The target is a DUF3718 domain-containing protein from Gammaproteobacteria.

Target sequence: MKFFASILASFLVVMTLSYSPAVKSADVGALLAGICDNVAADNKGRFRKKLKEAGVKLRDIYDGISCGGQNLVRHAIKTGSAKTGAYIVKRMPASHFAGSGDAEWATGNGFADSPIVTAIAER

Starting antibody Fv, numbered sequentially along each chain: VH: QITLKESGPTLVKPTQTLTLTCTFSGFSLSNRNMGASWIRQPPGKALEWLASIKNNNDKYNNPSLKSRLTVTKDTSKNQVVLTMTNMDPVDTATYYCARVLIFSADFQFINIWGQGTLVTVSS VL: DIQMTQSPSSLSTSVGDRVTITCRASQDIDNFLAWYQQKPGKAPKLLIYAAQFLQSGVASRFSGSGSGTDFTFTISSLQPEDVATYFCQQSRSYPFTFGQGTKLEIK

Here is the predicted structure of the unmutated complex.
């Protein structure tokens, strides 16, 4: 009886884990699009919420996210998203920006006056 | 910068065991959103995924090769090791290690590949 | 296993032309598809992830679309440096599988 109950419980756990949320494909697309859109809209609150709902830390996944071929901080600079861009800069390690070329890229693309460039320099 | 370097023998004899090591630089395998994969490409043929290992030590092997493959990691050395038993001339291929970004159980992708190492299996 | 069928297997066209490559999955993979570029003797390079998202540092002439089973990869204006083999990969379920590749050449 214990052995039978153990086998059934293990089978249910495996089935549940195996079947859990393939449905999340729309959620992944919505997550990635939502990250890019909320940065572009300078919506720091919704940007933070999207990361928390996905259970990820920005610094852990930063170099895997891009928006229109740009990393997140460059996306924020390009869209003038000063609040969200400053938040991104603060949540990344200061060492991330050393040698990243982000400030140089911003200057070369006409964004030298961005407050986000200032935030990078102040790190 | 982030780099991956495969190391190990370039020539093995049939029936021998292949051991390949991948050394990661510029990021840590202790990152919760990181994993590693091994992929091979026989000369002139398609890529074949072999195995993956996640930060939490979850391991996945290609079922067509399952009993032949062992993947392990040493986080202190920032290394991942592939062991493949009973090598055969059909296993001649370039072997790549790769970094995997993991957003959820169902969403991950390879974003950085190593340079690859050609392993020839012949008498 | 999910089979990835890619077409065409090879393509020869002119600089400046629009290039279209398709990838079909044997079952629904949602948008868990990546596109890679591989030049001879080199490791693959990620171009597009999640079917449509351009990797950081990749030129804007590259794009991807589709979901479910049918996916398209496009180069809007072919450049000489785009000569390579291109392939898709699904990551919806293990084992991860790759398309056979499309060899792209310039006339």
């Amino acid at each position: 009886m214990k052995f039978f109950a153990s086998i059934l419980a293990s089978f249910l756990v495996v089935m549940t884990l195996s079947y859990s949320p393939a449905v999340k494909s729309a959620d992944v697309g919505a997550l990635l699009a939502g990250i890019c859109d909320n940065v572009a809209a300078d919506n720091k609150g919704r940007f933070r919420k999207k990361l928390k709902e996905a259970g990820v830390k920005l610094r852990d996944i930063y170099d895997g996210i891009s928006c229109g071929g740009q990393n997140l901080v460059r996306h924020a600079i390009k869209t003038g998203s000063a609040k969200t861009g400053a938040y991104i800069v603060k949540r990344m390690p200061a060492s991330h920006f050393a040698g990243s070329g982000d400030a140089e890229w911003a200057t070369g693309n006409g964004f030298a006056d961005s407050p986000i460039v200032t935030a990078i320099a102040e790190r | 910068q982030i780099t991956l370097k495969e190391s190990g023998p370039t020539l093995v004899k049939p029936t021998q065991t292949l051991t390949l090591t991948c050394t990661f630089s510029g990021f840590s395998l202790s990152n919760r959103n990181m994993g590693a994969s091994w992929i091979r490409q026989p000369p002139g043929k398609a890529l074949e995924w072999l195995a993956s290992i996640k930060n939490n030590n979850d391991k996945y092997n290609n079922p067509s090769l399952k009993s032949r493959l062992t993947v392990t990691k040493d986080t202190s050395k920032n290394q991942v090791v592939l062991t493949m038993t009973n090598m055969d001339p059909v296993d001649t291929a370039t072997y790549y290690c790769a970094r995997v970004l993991i957003f959820s159980a169902d969403f991950q992708f390879i974003n950085i590949w190593g340079q690859g190492t050609l392993v020839t299996v012949s008498s | 296993d999910i089979q990835m069928t890619q077409s065409p297997s090879s393509l020869s066209t002119s600089v400046g032309d629009r290039v279209t490559i398709t990838c079909r999955a044997s079952q629904d993979i949602d948008n868990f598809l990546a596109w890679y570029q591989q030049k001879p003797g080199k490791a693959p390079k990620l171009l597009i992830y999640a079917a449509q998202f351009l990797q950081s540092g990749v030129a804007s002439r590259f794009s991807g679309s589709g979901s479910g089973t049918d996916f398209t990869f496009t180069i809007s204006s072919l450049q000489p440096e785009d000569v390579a083999t291109y392939f898709c990969q699904q990551s919806r379920s293990y084992p991860f599988t790759f398309g056979q590749g499309t060899k792209l050449e310039i006339k």

All structures and outcomes here come from computational prediction rather than measurement.

Round 1 tries heavy-chain R99G+D106Y. Both residues sit in CDR-H3, where R99 forms a salt bridge with target D63 and D106 only grazes target P21 and A22. The predicted interaction loses a great deal of strength against the current lead, our starting design. No reliable bound structure emerges, so the new contacts are unknown. Glycine cannot pair with an aspartate, which makes the lost salt bridge a plausible cause, though the bulky tyrosine may contribute.

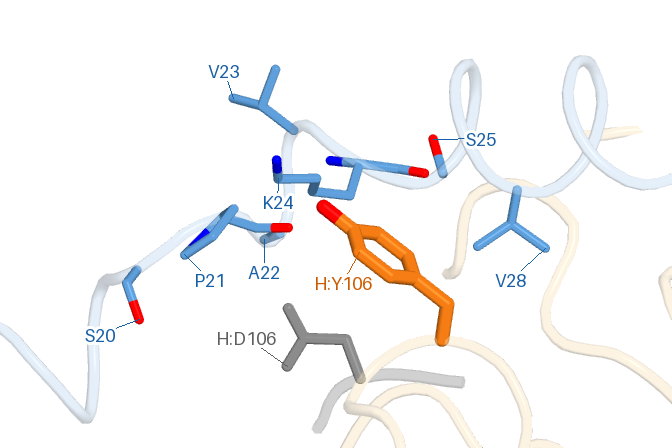
Heavy-chain D106Y overlaid on the earlier pose near target P21 and A22, with the old side chain gray, the new one orange and target residues blue. The close-ups each come from a single predicted structure, whose polar contacts are dashed; the description keeps to bonds found in a majority of the models.

Round 2 combines heavy-chain F107N + light-chain F53L. F107, in CDR-H3, rests against the target's helical V28 and L32, and F53, in CDR-L2, meets that same L32. Here's the deal with this variant: it is predicted to bind far worse. Its placement is uncertain, but a polar asparagine and a smaller leucine would probably cover this hydrophobic patch less well than the aromatic rings do.

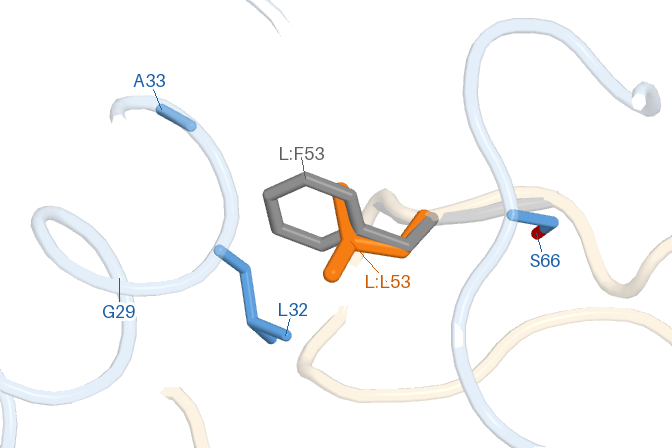
Light-chain F53L overlaid on the earlier pose beside target G29, L32 and A33.

Round 3 makes heavy-chain L101R + light-chain Y49L. L101 in CDR-H3 lies against target G64. The framework residue Y49 touches target L32 and hydrogen-bonds to S66 and the backbone of G64 and S66. With this pair, the antibody is expected to bind much less tightly. The complex cannot be modelled with confidence. Leucine lacks tyrosine's hydroxyl, and arginine may be hard to fit against the target backbone, so either could be responsible.

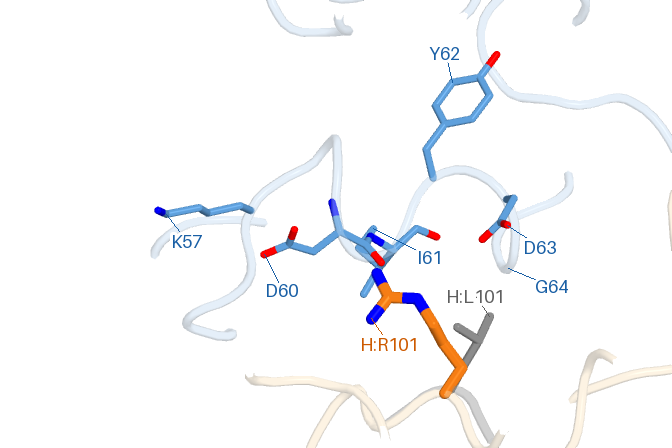
Heavy-chain L101R superimposed on the earlier pose near target D60, D63 and G64.

Round 4 tests heavy-chain F107L+F109Y. F107 covers target V28 and L32, while its CDR-H3 neighbor F109 sits against target G64. If these substitutions are made, predicted binding is much poorer, and there is no dependable pose to inspect. Both look conservative, but leucine gives up a flat ring, and tyrosine adds a hydroxyl that may find neither room nor a partner.

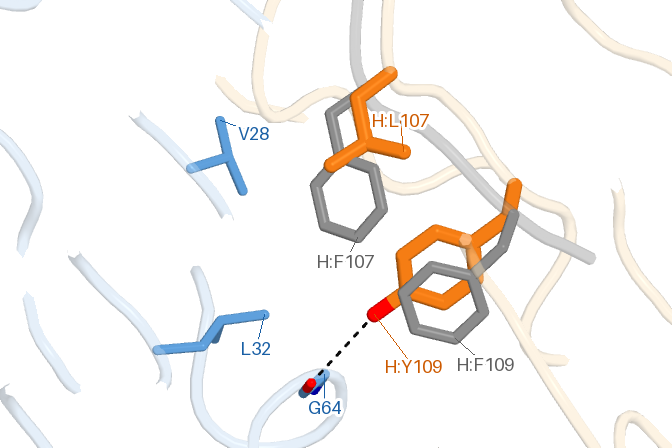
Heavy-chain F107L+F109Y with target V28, L32 and G64.

Round 5 pairs heavy-chain N111D + light-chain F53L. N111 in CDR-H3 brushes target D63 and G64, and F53 leans on target L32. Swap these in and the antibody ends up a far weaker binder in the prediction, with no clear placement. A new carboxylate near target D63 could be repelled. F53L has now appeared in two losing variants, although never alone.

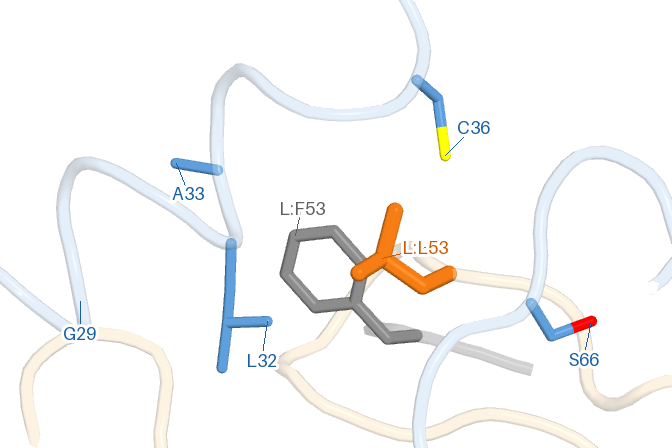
Light-chain F53L with target G29, L32, A33 and S66.

Round 6 introduces heavy-chain R32N+F107S. R32 in CDR-H1 just reaches target K57, while F107 contacts target V28 and L32. The computed interaction loses strength against the current lead. The geometry is unresolved, but serine seems too small and polar to replace the ring. Removing a positive charge near target K57 might explain why the drop is milder than in earlier rounds.

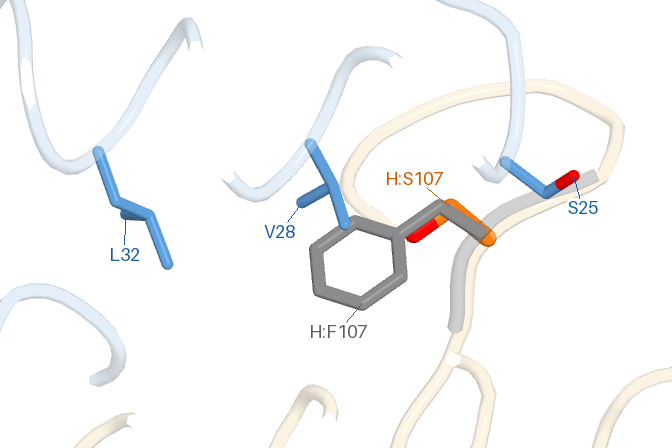
Heavy-chain F107S with target S25, V28 and L32.

Round 7 brings heavy-chain F109T + light-chain F53M, replacing the rings that meet target G64 and L32, respectively. The story with this variant is that it is predicted to bind much worse. No trustworthy pose results. Threonine is short and branched, and methionine is hydrophobic but flexible, so neither may reproduce the broad, rigid face of phenylalanine.

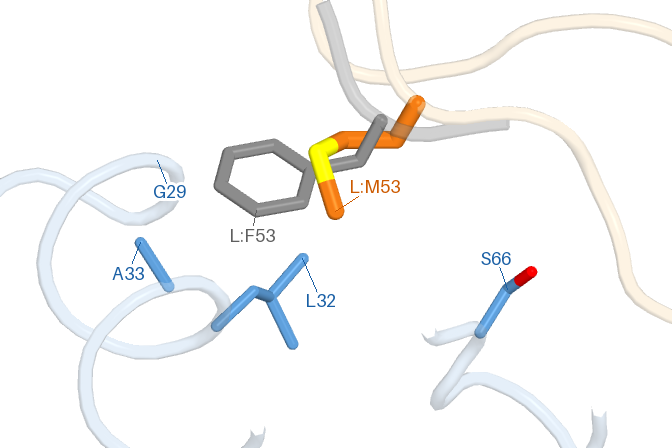
Light-chain F53M with target G29, L32, A33 and S66.

Round 8 examines heavy-chain N33S+F103S. N33 in CDR-H1 lies against target D60 and I61, and F103 in CDR-H3 covers target I61 and I65. With the two serines, the antibody is expected to bind far less tightly. The new contacts cannot be assigned, but shrinking both side chains plausibly leaves the target's isoleucines poorly covered.

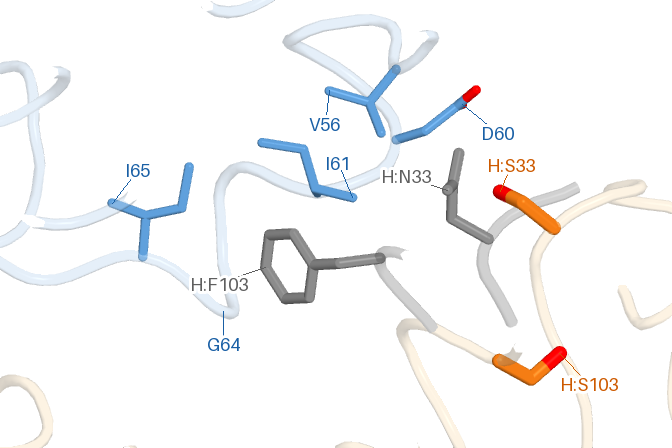
Heavy-chain N33S+F103S overlaid on the earlier pose near target D60, I61 and I65.

Round 9 tries heavy-chain R99Y+F107L, changing the salt-bridge partner of target D63 and the ring over target V28 and L32. If both are made, binding is expected to be much poorer. The antibody finds no convincing position on the target. Tyrosine, like glycine before it, cannot supply a positive charge, but F107L also belongs to an earlier losing pair, so the blame cannot be divided.

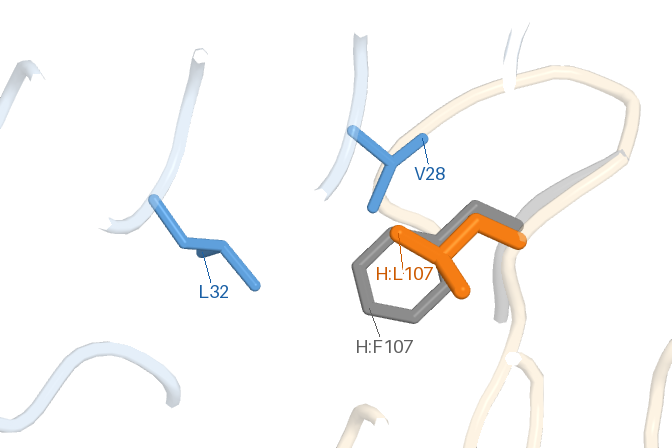
Heavy-chain F107L superimposed on the earlier pose beside target V28 and L32.

Round 10 turns to light-chain F32A+R92D. F32 in CDR-L1 presses against target S25 and V28, and R92 in CDR-L3 skims target A22. Swap in this pair and the modelled antibody ends up a far weaker binder, its pose undetermined. Alanine may leave a gap over target V28. The charge reversal could also matter, although the faint contact of R92 does not show how.

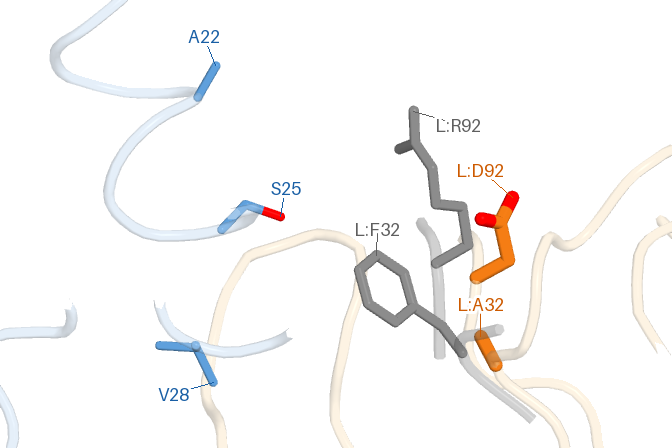
Light-chain F32A+R92D with target A22, S25 and V28.

Round 11 combines heavy-chain N31R + light-chain F32L. N31 in CDR-H1 touches and hydrogen-bonds to target D60, while F32 meets target S25 and V28. The predicted interaction roughly keeps the strength of the current lead, which stays in place.

Heavy-chain R31 now hydrogen-bonds to the backbone of target R59, but also approaches that residue's positive charge. Light-chain L32 keeps contact with target S25 and loses V28. Elsewhere, heavy-chain L101 shifts from target G64 to D63, and heavy-chain F103 from target I65 to G64. Gains and losses may simply cancel.

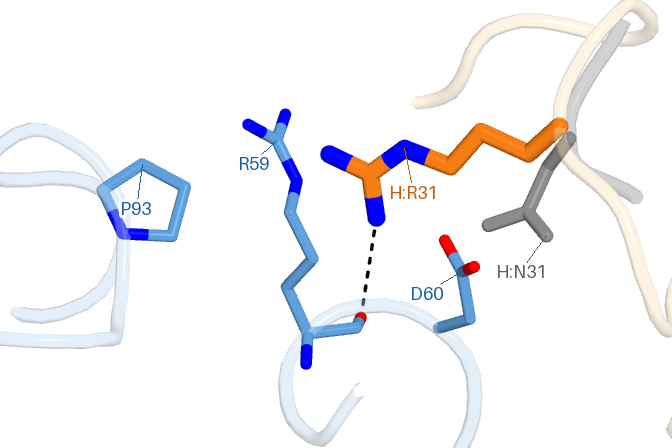
Heavy-chain N31R with target R59, D60 and P93.

Round 12 makes light-chain N31E+F32L, both in CDR-L1. This N31 has only glancing contact with target S25 and G29, while F32 lies on target S25 and V28. Here's the deal with this variant: it is predicted to bind far better, and it becomes the current lead.

E31 reaches target V28 and hydrogen-bonds to the backbone of target G29, while the new leucine retains both of the ring's contacts. Heavy-chain S104 gains a hydrogen bond to the backbone of target V23, and heavy-chain D106 and light-chain R92 settle against target S25. A longer side chain beside a smaller hydrophobic one may let this helix seat more closely. Since F32L brings no net gain with its round 11 partner, the glutamate probably matters, but neither substitution is tested alone.

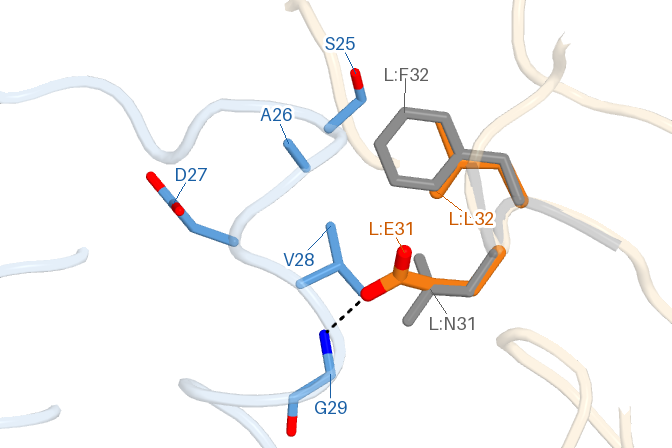
Light-chain N31E+F32L with target S25, V28 and G29.

Round 13 adds heavy-chain N33Y + light-chain Y49E to this new lead. N33 contacts target D60 and I61, and Y49 touches target L32 while hydrogen-bonding to target S66. With these substitutions, the antibody is expected to bind much less tightly. No reliable complex is obtained. Tyrosine may crowd the space that asparagine fills, and glutamate, like leucine in round 3, cannot offer both a ring and a hydroxyl.

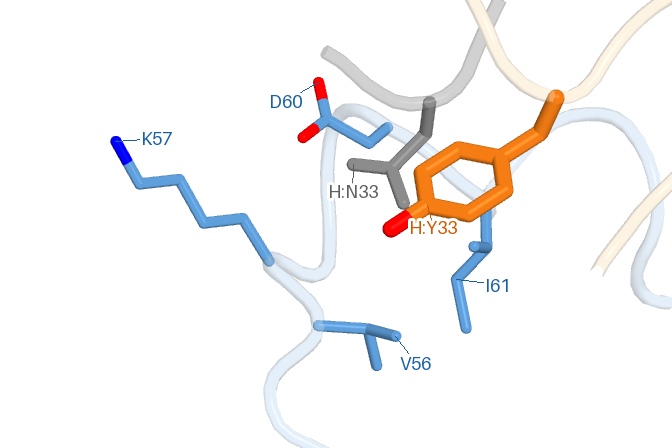
Heavy-chain N33Y with target V56, K57, D60 and I61.

Round 14 tests heavy-chain F107M+F109Y. In the current lead, F107 still covers target V28 and L32, and F109 still meets target G64. If this pair is introduced, computed binding is far poorer, and the arrangement is again uncertain. The result echoes round 4 and suggests that hydrophobicity alone is not enough here, although the shared F109Y could account for both losses.

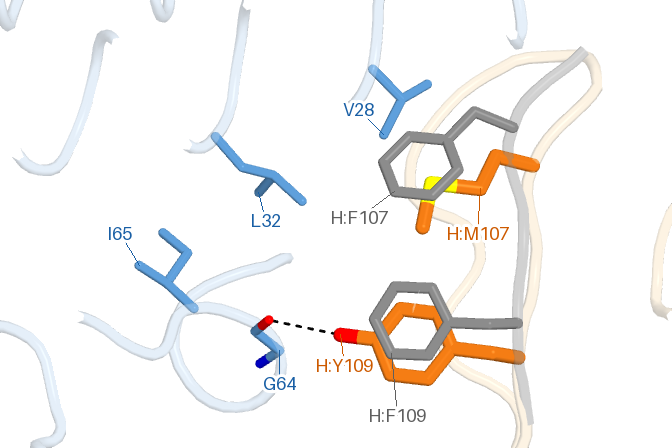
Heavy-chain F107M+F109Y with target V28, L32, G64 and I65.

Round 15 tries heavy-chain N31R+A105S. N31 now simply rests against target D60, and A105 in CDR-H3 has no consistent target contact. Swap these in and the antibody ends up a stronger predicted binder, so both are carried forward in the current lead.

R31 hydrogen-bonds to the backbone of target R59 and D60, while S105 still makes no lasting contact. The close approach of like charges seen in round 11 is absent, which may explain why the arginine seems to suit this setting better. An indirect effect of serine on the loop remains possible.

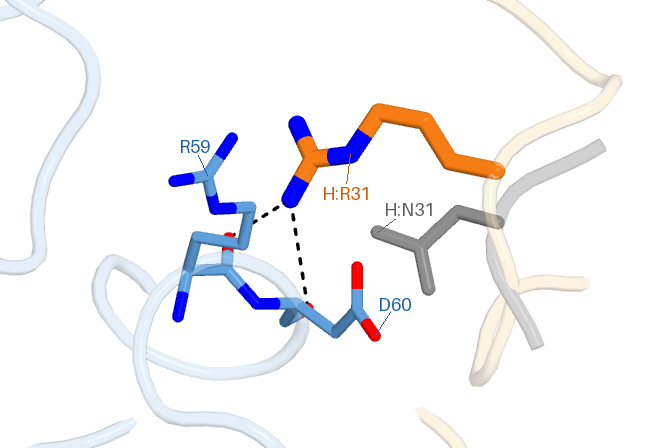
Heavy-chain N31R with target R59 and D60.

Round 16 pairs heavy-chain R32K + light-chain Q52S. R32 lies against target K57 despite their like charges, and Q52 in CDR-L2 has no persistent target contact. The modelled interaction loses strength against the current lead, so neither is kept. K32 leaves target K57 and only grazes D60, and heavy-chain S104 loses its contact with target A22. Arginine's broad guanidinium group may provide packing that outweighs the repulsion, though Q52S could act indirectly.

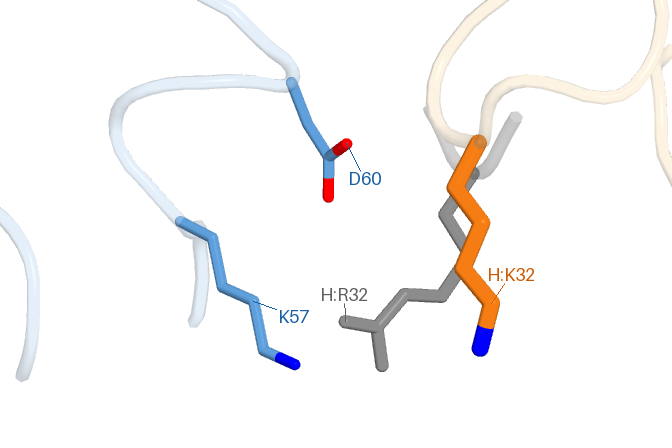
Heavy-chain R32K with target K57 and D60.

The best design overall is the round 15 variant, carrying heavy-chain N31R+A105S and light-chain N31E+F32L. It is predicted to bind far better than the start, with moderate confidence in the modelled interface.

Final sequence: VH: QITLKESGPTLVKPTQTLTLTCTFSGFSLSRRNMGASWIRQPPGKALEWLASIKNNNDKYNNPSLKSRLTVTKDTSKNQVVLTMTNMDPVDTATYYCARVLIFSSDFQFINIWGQGTLVTVSS VL: DIQMTQSPSSLSTSVGDRVTITCRASQDIDELLAWYQQKPGKAPKLLIYAAQFLQSGVASRFSGSGSGTDFTFTISSLQPEDVATYFCQQSRSYPFTFGQGTKLEIK

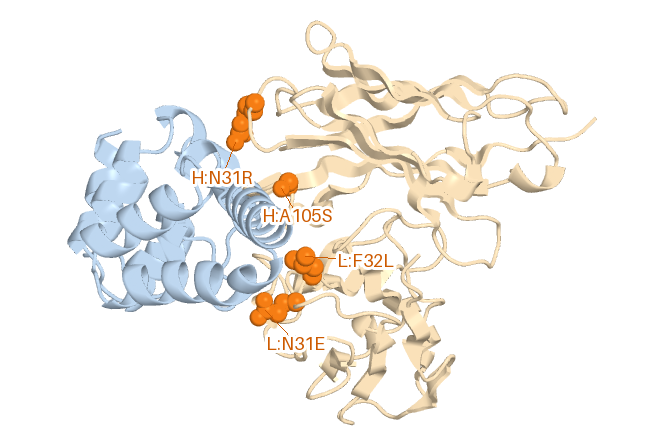
The whole final complex, with the target pale blue, the antibody pale orange and the side chains that differ from the start as orange spheres.

What does this target want from a binder? The predictions favor an aromatic core: heavy-chain F107 and light-chain Y49 and F53 around target L32, with heavy-chain F103 over target I61 and I65. Heavy-chain L101 and F109 supply nonpolar surfaces against target G64, and a compact heavy-chain N33 fits beside target D60 and I61. The favored polar anchors are a positive heavy-chain R99 for target D63 and the hydrogen bonds from light-chain Y49 to target S66.

The predicted gains come around the edge of that core. They favor light-chain glutamate at 31 and leucine at 32 along target S25 to G29 and, in that setting, a long hydrogen-bond donor at heavy-chain 31 for the backbone of target R59 and D60, accompanied by heavy-chain S105. They argue against replacing the core rings, even conservatively, removing the salt bridge, exchanging heavy-chain R32 or trimming light-chain 32 to alanine. Because every substitution is tested with a partner, each single-position preference remains an inference.